Edits to a minibinder against anti-sigma factor ChrR

The target is the bacterial anti-sigma factor ChrR, of the cupin superfamily.

Target sequence: MNMTAIAGLPTRSVSDTDAPWVPLGEGKAFKPLRFLCDNRGFVELLRLEPGVEIGWHRHTGEVHAFNLQGTRELHTGERIGPGDYVYEPPGNTDRWRAIGEVPLVLLVVVMGEVDYLDADGEVSARYSAGTLQELYRRYCEEQSLEILDLAD

Starting binder: GFTLEELEERAAFREEAIEVLDELVEEIVKLEKKLAKRGGSPENSKIRERLFNAKMQLYEILVDLDEEEEEDEERLRRL

Predicted structure:
Amino acid sequence: MNMTAIAGLPTRSVSDTDAPWVPLGEGKAFKPLRFLCDNRGFVELLRLEPGVEIGWHRHTGEVHAFNLQGTRELHTGERIGPGDYVYEPPGNTDRWRAIGEVPLVLLVVVMGEVDYLDADGEVSARYSAGTLQELYRRYCEEQSLEILDLAD
Amino acid sequence: GFTLEELEERAAFREEAIEVLDELVEEIVKLEKKLAKRGGSPENSKIRERLFNAKMQLYEILVDLDEEEEEDEERLRRL
């Protein structure tokens, strides 16, 4: 078997300057890096302005996160800073907020989907590879930006 | 499974639904922009957040319809 015949999906990279920061509401944005097929998950940079919260949410799959800049405080009081890695098992439910004076930036690998919960504990929004892809595509169209090939 | 006629009827509905959903998204975006220009009062921020969440829910429906289209295309290949 030659190396060409073994080929699956090619190695892909995303330049920091090529992918845009896509707004996720006030004070929040993501930079898409990958959308995994069959709604398996997504990889992104997530940016929060100081003081901004990620409200109560539940992950259906596992999450791997790595802080690049700034600090976040989990609902437990634990603080995660630059260079820190966080693992979340499937089913994890938490909330957290950006603290300090500089924007929080982290790499997040999210398997599955994210259910955001309202004050009554009902799902108020669900983010998936599909919904974030729609948000990204429409933002690019709105801003006349090139849509990168980030899907499997 | 579905008959050819049923698959065609499902496709016609999807096309209509996507057009309506696209229009709703566009109208929500217009409202989001107007609220951004009004400034950042707590009341405006709350309304903007709810509009954004509504928009994301419309995206959920669009994703569901896209998945149905893929499934129906496979069914059609087997006819």

Every structure and binding effect described here is a computed prediction, not a measurement.

1. The first mutant is Asp22Glu, made on the starting binder, which is the initial reference. Asp22, in the binder's first helix, forms a salt bridge with target Arg138. Predicted binding is weaker, so the edit is dropped. Glutamate keeps the bridge, while binder Arg48 stops packing against target Glu26. The longer side chain may fit less comfortably, but the contacts give no clear cause.

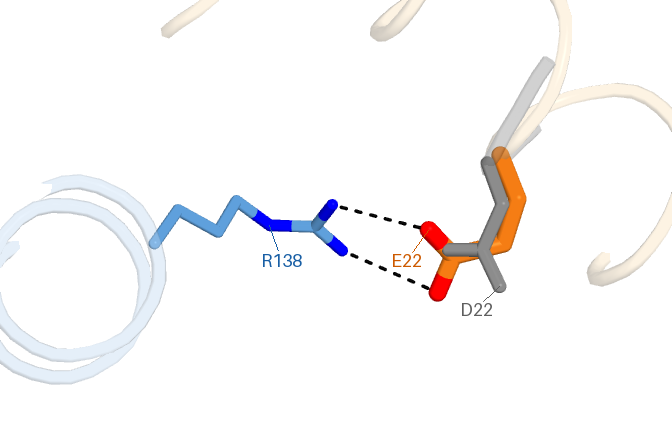
Asp22Glu beside target Arg138, with the old side chain gray, the new one orange and target residues blue, as in all close-ups. The close-ups each come from a single predicted structure, whose polar contacts are dashed; the discussion ignores those that don't recur across predictions.

2. Leu24Gln changes a first-helix residue with no lasting target contact. The mutant scores level with the reference and is not kept. Glutamine makes no steady contact either. Elsewhere, binder Ser45 and Arg48 lose a hydrogen bond and packing, respectively, with target Glu26, and binder Tyr59 leaves target Thr131, all at no apparent cost.

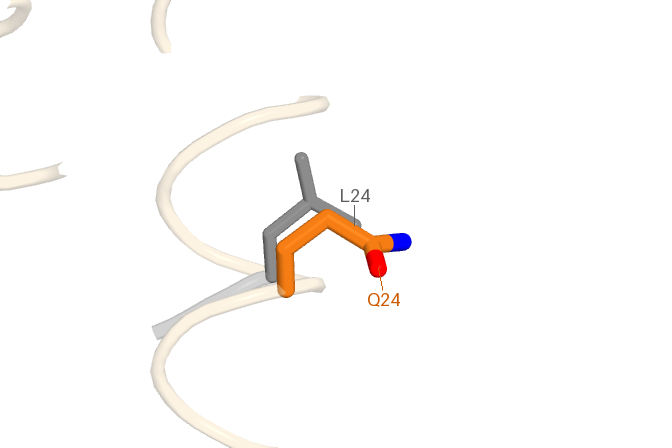
Leu24Gln, with no target residue near enough to draw.

3. Tyr59Met replaces a second-helix ring that lies against target Thr131, Glu134, Leu135 and Arg138. This scores below the reference. Methionine keeps the other partners but misses Thr131, as binder Met56 now does too, and binder Asp22 sits near the like-charged target Glu134. A slim, flexible chain probably fills this site less well.

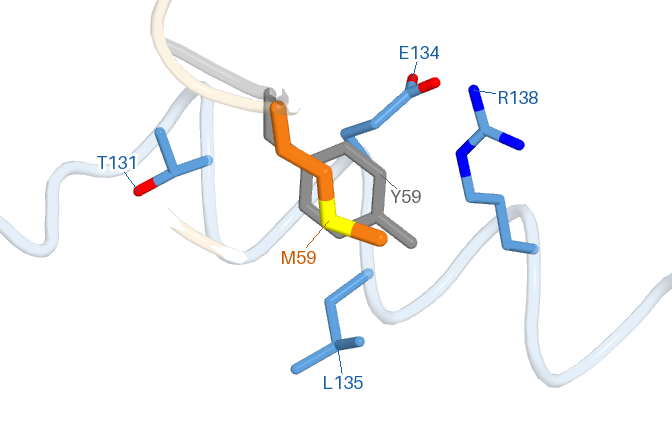
Tyr59Met with target Thr131, Glu134, Leu135 and Arg138.

4. Glu73Arg reverses a charge in the second helix, at a position with no stable target contact. Predicted binding is essentially unchanged, and the reference stays. Arginine finds no partner either, which likely explains why the charge matters so little.

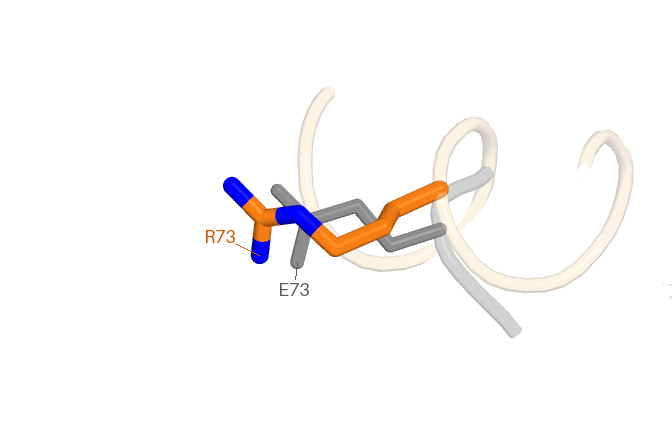
Glu73Arg, with no target residue within drawing range.

5. Asp22Phe/Glu60Ile makes two acidic residues hydrophobic. Asp22 pairs with target Arg138, while Glu60, in the second helix, hydrogen-bonds to the backbone of target Arg126 and rests on Arg126 and Thr131. The mutant falls far below the reference, and no reliable binding mode emerges. Neither new side chain can make those polar interactions, but the damage cannot be assigned to one edit.

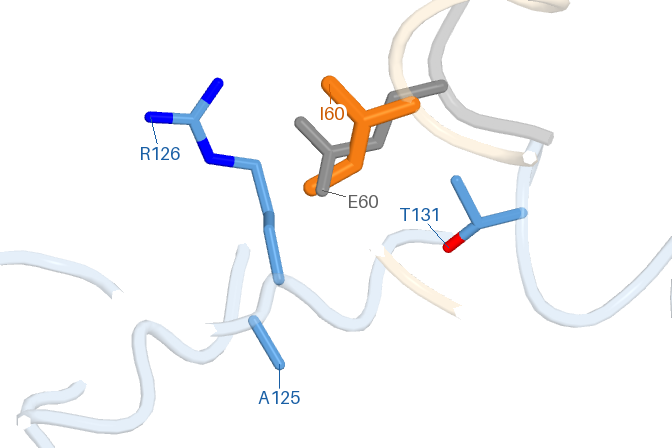
Glu60Ile with target Ala125, Arg126 and Thr131.

6. Next comes Arg48Glu/Lys55Arg, both in the second helix. Arg48 lies against target Glu26 and forms a salt bridge with it, whereas Lys55 only grazes target Leu135. Predicted binding weakens. Glu48 has no steady contact, and Arg55 grazes Leu135 as before. Turning an attractive charge pair into a repulsive one is the likelier cause, though it is not tested alone.

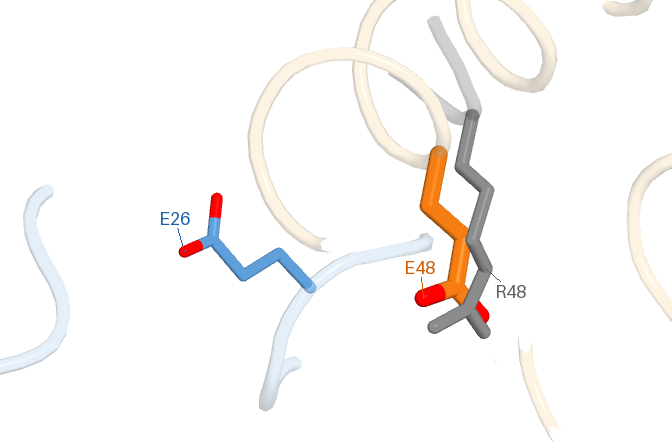
Arg48Glu beside target Glu26.

7. Arg48His/Phe52Asn alters the partner of target Glu26 and the ring one turn along, which covers target Leu24, Gly25 and Leu135. Predicted binding is far weaker, with no trustworthy placement of the binder. Histidine is usually neutral and asparagine is small and polar, so the pair plausibly gives up both a salt bridge and a hydrophobic anchor.

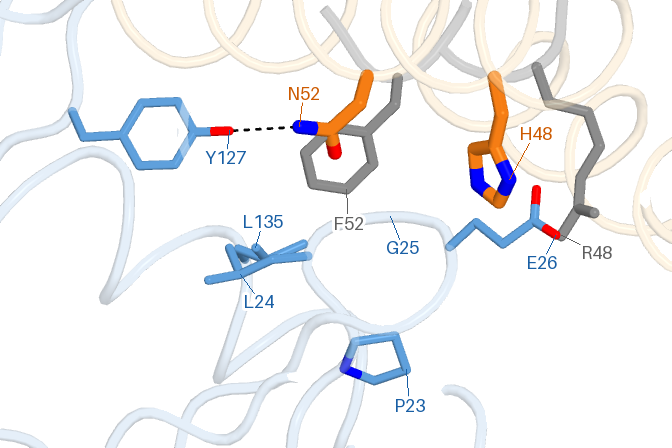
Phe52Asn and Arg48His with target Pro23, Leu24, Gly25, Glu26, Tyr127 and Leu135.

8. In Tyr59Gln/Val63Tyr, both original residues sit on the target's helix, Tyr59 spanning Thr131 to Arg138 and Val63 touching Gly130 and Thr131. The result is far below the reference, and the docking is too uncertain to read contacts from. Glutamine may be too polar for position 59, tyrosine too bulky for position 63, or both.

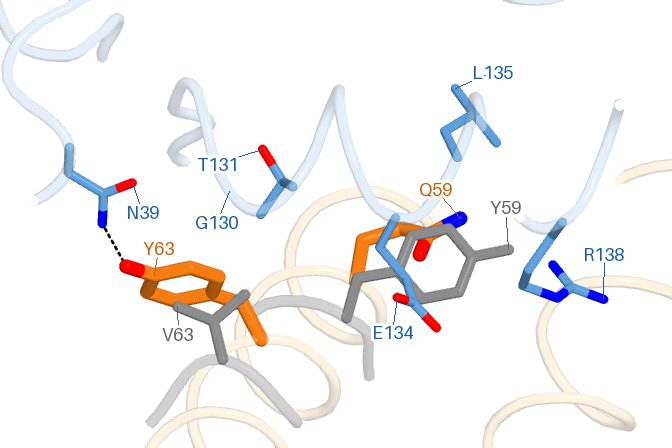
Tyr59Gln and Val63Tyr with target Asn39, Gly130, Thr131, Glu134, Leu135 and Arg138.

9. Glu60Asp shortens the acid that touches target Arg126 and Thr131. It scores about even with the reference and is not adopted. Aspartate still contacts Thr131 and trades the backbone hydrogen bond for a salt bridge with Arg126. That particular hydrogen bond therefore seems replaceable.

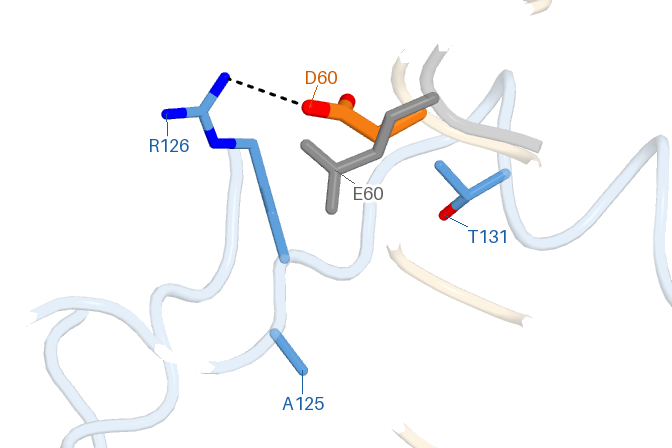
Glu60Asp with target Ala125, Arg126 and Thr131.

10. Lys33Ala/Tyr59Phe removes a first-helix lysine paired with target Glu142, along with the hydroxyl of the ring on the target's helix. Predicted binding holds steady, and the reference is retained. Ala33 loses the salt bridge, while Phe59 keeps all of tyrosine's packing partners. Unless the edits offset each other, neither bridge nor hydroxyl contributes much.

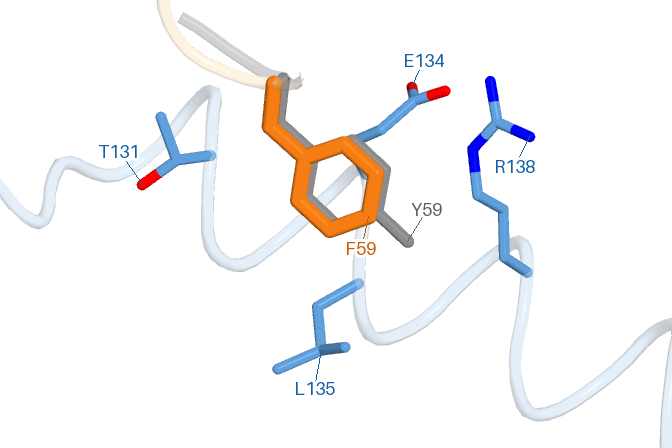
Tyr59Phe with target Thr131, Glu134, Leu135 and Arg138.

11. Tyr59Ile/Glu60Ala changes neighbors that both touch target Thr131, the ring also reaching Glu134, Leu135 and Arg138, and the acid reaching Arg126. Predicted binding is stronger, and this mutant becomes the reference. Ile59 packs against Thr131, Glu134 and Leu135 but not Arg138, and Ala60 only brushes Thr131. Branched isoleucine may fit more snugly than methionine, and alanine favors a helix, but their contributions are not separated.

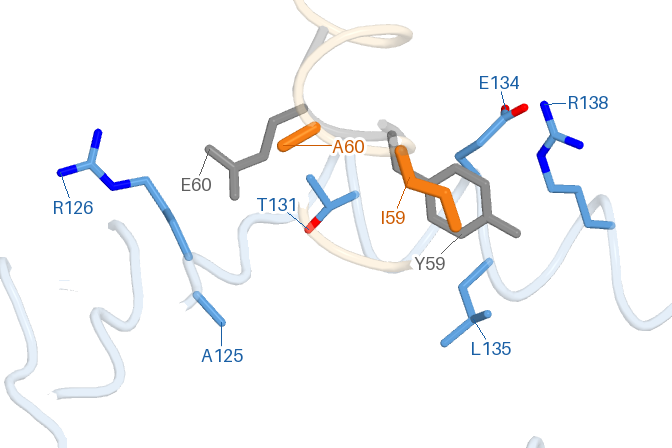
Tyr59Ile and Glu60Ala with target Ala125, Arg126, Thr131, Glu134, Leu135 and Arg138.

12. Arg48His/Phe52Thr revisits the salt bridge to target Glu26 and the ring over target Leu24, Gly25 and Leu135. The mutant scores below the new reference. His48 touches Gly25 and Glu26 without a bridge, and Thr52 reaches only Gly25. Binder Asn53 gains a hydrogen bond to target Tyr127, and both it and binder Gln57 pack against target Ala125. These gains apparently cannot replace the lost charge pair and leucine contacts.

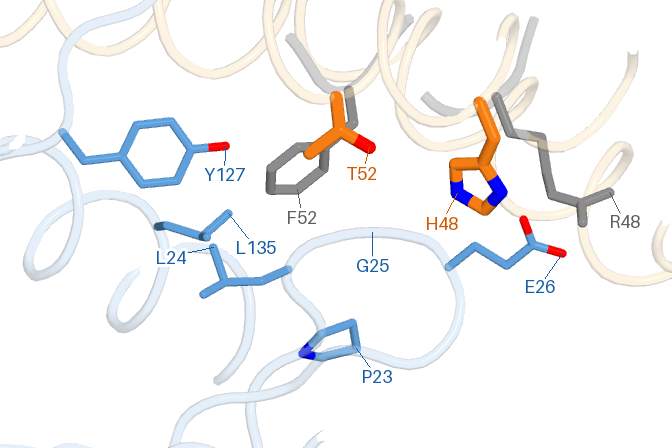
Phe52Thr and Arg48His with target Pro23, Leu24, Gly25, Glu26, Tyr127 and Leu135.

13. Leu62Asp/Val63Thr puts polar groups in the second helix, where Leu62 skims target Arg138 and Val63 rests on target Gly130 and Thr131. Predicted binding drops sharply. Thr63 keeps valine's partners, and Asp62 gains a salt bridge with Arg138 but also lies near target Glu134. That repulsion, or the cost of partly burying polar groups, may outweigh the new bridge.

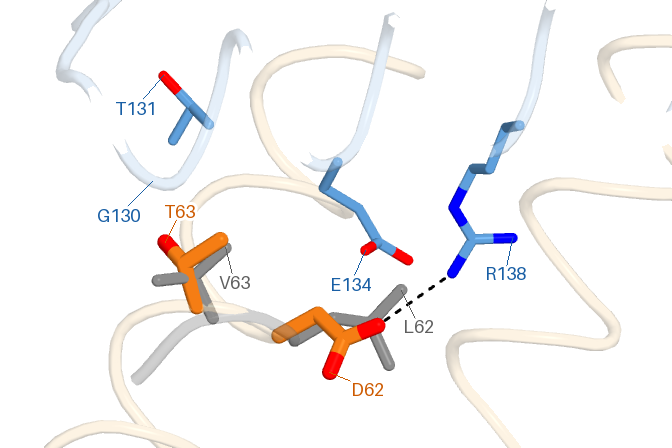
Val63Thr and Leu62Asp with target Gly130, Thr131, Glu134 and Arg138.

14. Val25Tyr enlarges a first-helix residue that leans on target Arg138. It scores above the reference and takes its place. Tyr25 packs against the same arginine, while binder Val63 loses touch with target Gly130. An aromatic ring offers arginine a broader face than valine does, which could explain the gain.

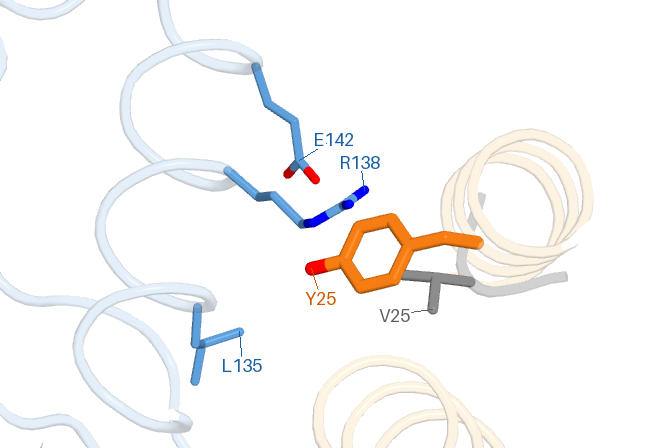
Val25Tyr with target Leu135, Arg138 and Glu142.

15. Asn53Val/Met56Arg edits the middle of the second helix, where Asn53 lightly touches target Tyr127 and Met56 packs against target Tyr127 and Leu135. Predicted binding is much weaker. The binder docks differently, with Val53 on target Gly25 and Glu26. Arg56 keeps methionine's partners, hydrogen-bonds to Tyr127 and the target's Leu24 backbone, and pairs with Glu26, but also approaches the positive target Lys28. A charge at this largely hydrophobic site may force the shift, and the added contacts do not compensate.

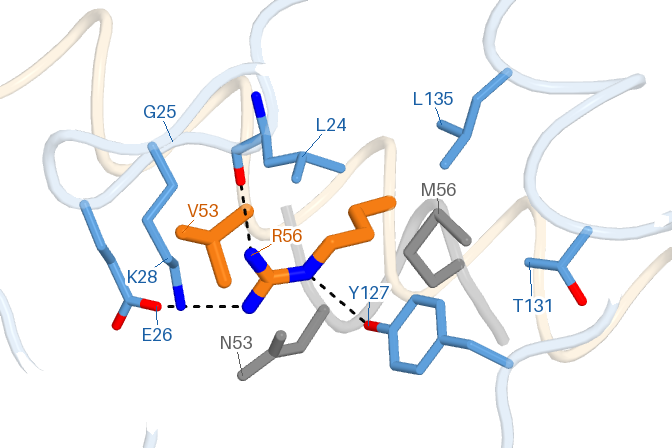
Met56Arg and Asn53Val with target Leu24, Gly25, Glu26, Lys28, Tyr127, Thr131 and Leu135.

16. Leu24Gln/Gln57Glu combines an edit away from the interface with one at a second-helix glutamine that hydrogen-bonds to the backbone of target Ser124. This mutant scores above the reference, and both edits carry forward. Gln24 has no steady contact and Glu57 only skims Ser124, so the contacts do not explain the gain. Leu24Gln was neutral alone, which hints at Glu57, but that was on a different background.

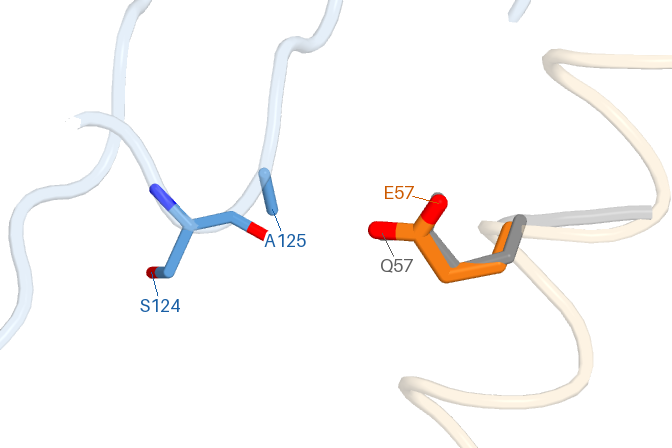
Gln57Glu with target Ser124 and Ala125.

17. Met56Ile/Glu57Ile replaces the methionine on target Tyr127 and Leu135 and the glutamate just touching target Ser124. It lands far below the reference. Both isoleucines keep those partners, and binder Phe52 gains target Pro23. Around target Glu26, binder Ser45 swaps packing for a hydrogen bond, Arg48 loses its packing and Glu49 loses its backbone hydrogen bond. Adjacent branched side chains may seat the helix less well, though either edit could be responsible.

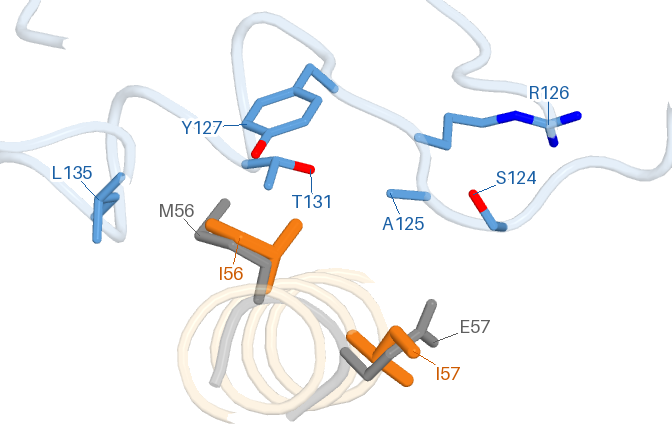
Met56Ile and Glu57Ile with target Ser124, Ala125, Arg126, Tyr127, Thr131 and Leu135.

The best design is mutant 16, carrying Leu24Gln/Val25Tyr/Gln57Glu/Tyr59Ile/Glu60Ala. Its predicted binding is far stronger than the starting binder's, and its interface is modelled with confidence.

Final binder: GFTLEELEERAAFREEAIEVLDEQYEEIVKLEKKLAKRGGSPENSKIRERLFNAKMELIAILVDLDEEEEEDEERLRRL

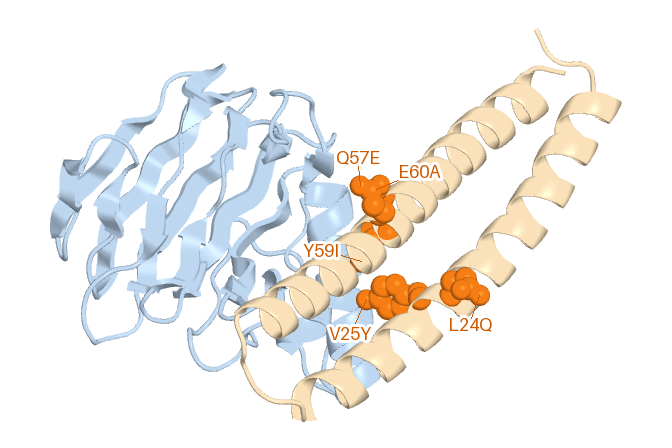
The final complex, with the target pale blue, the binder pale orange and the side chains that differ from the start as orange spheres.

Against this target, the predictions favor a hydrophobic stripe along the binder's second helix. Phe52 covers target Leu24, Gly25 and Leu135, Met56 meets Tyr127 and Leu135, Ile59 sits on Thr131, Glu134 and Leu135, and Val63 touches Thr131 and Glu134. That suggests a ring at 52, a flexible nonpolar chain at 56, a branched or aromatic residue at 59 and a small hydrophobe at 63.

Complementary charges flank the stripe. Binder Arg48 pairs with target Glu26, binder Glu49 with target Lys28, and binder Asp22, preferred over glutamate, with target Arg138. The predictions also favor tyrosine at binder position 25 against that arginine. Alanine at 60 and glutamate at 57 belong to improved pairs, while the Lys33 bridge and the charge at 73 appear dispensable.

The predictions argue against removing the positive charge at 48, putting polar or charged residues in the stripe, placing an acid at 62 near target Glu134, and using isoleucine at both 56 and 57. Most of those warnings come from paired edits, so they are firmer for the combinations than for any single residue.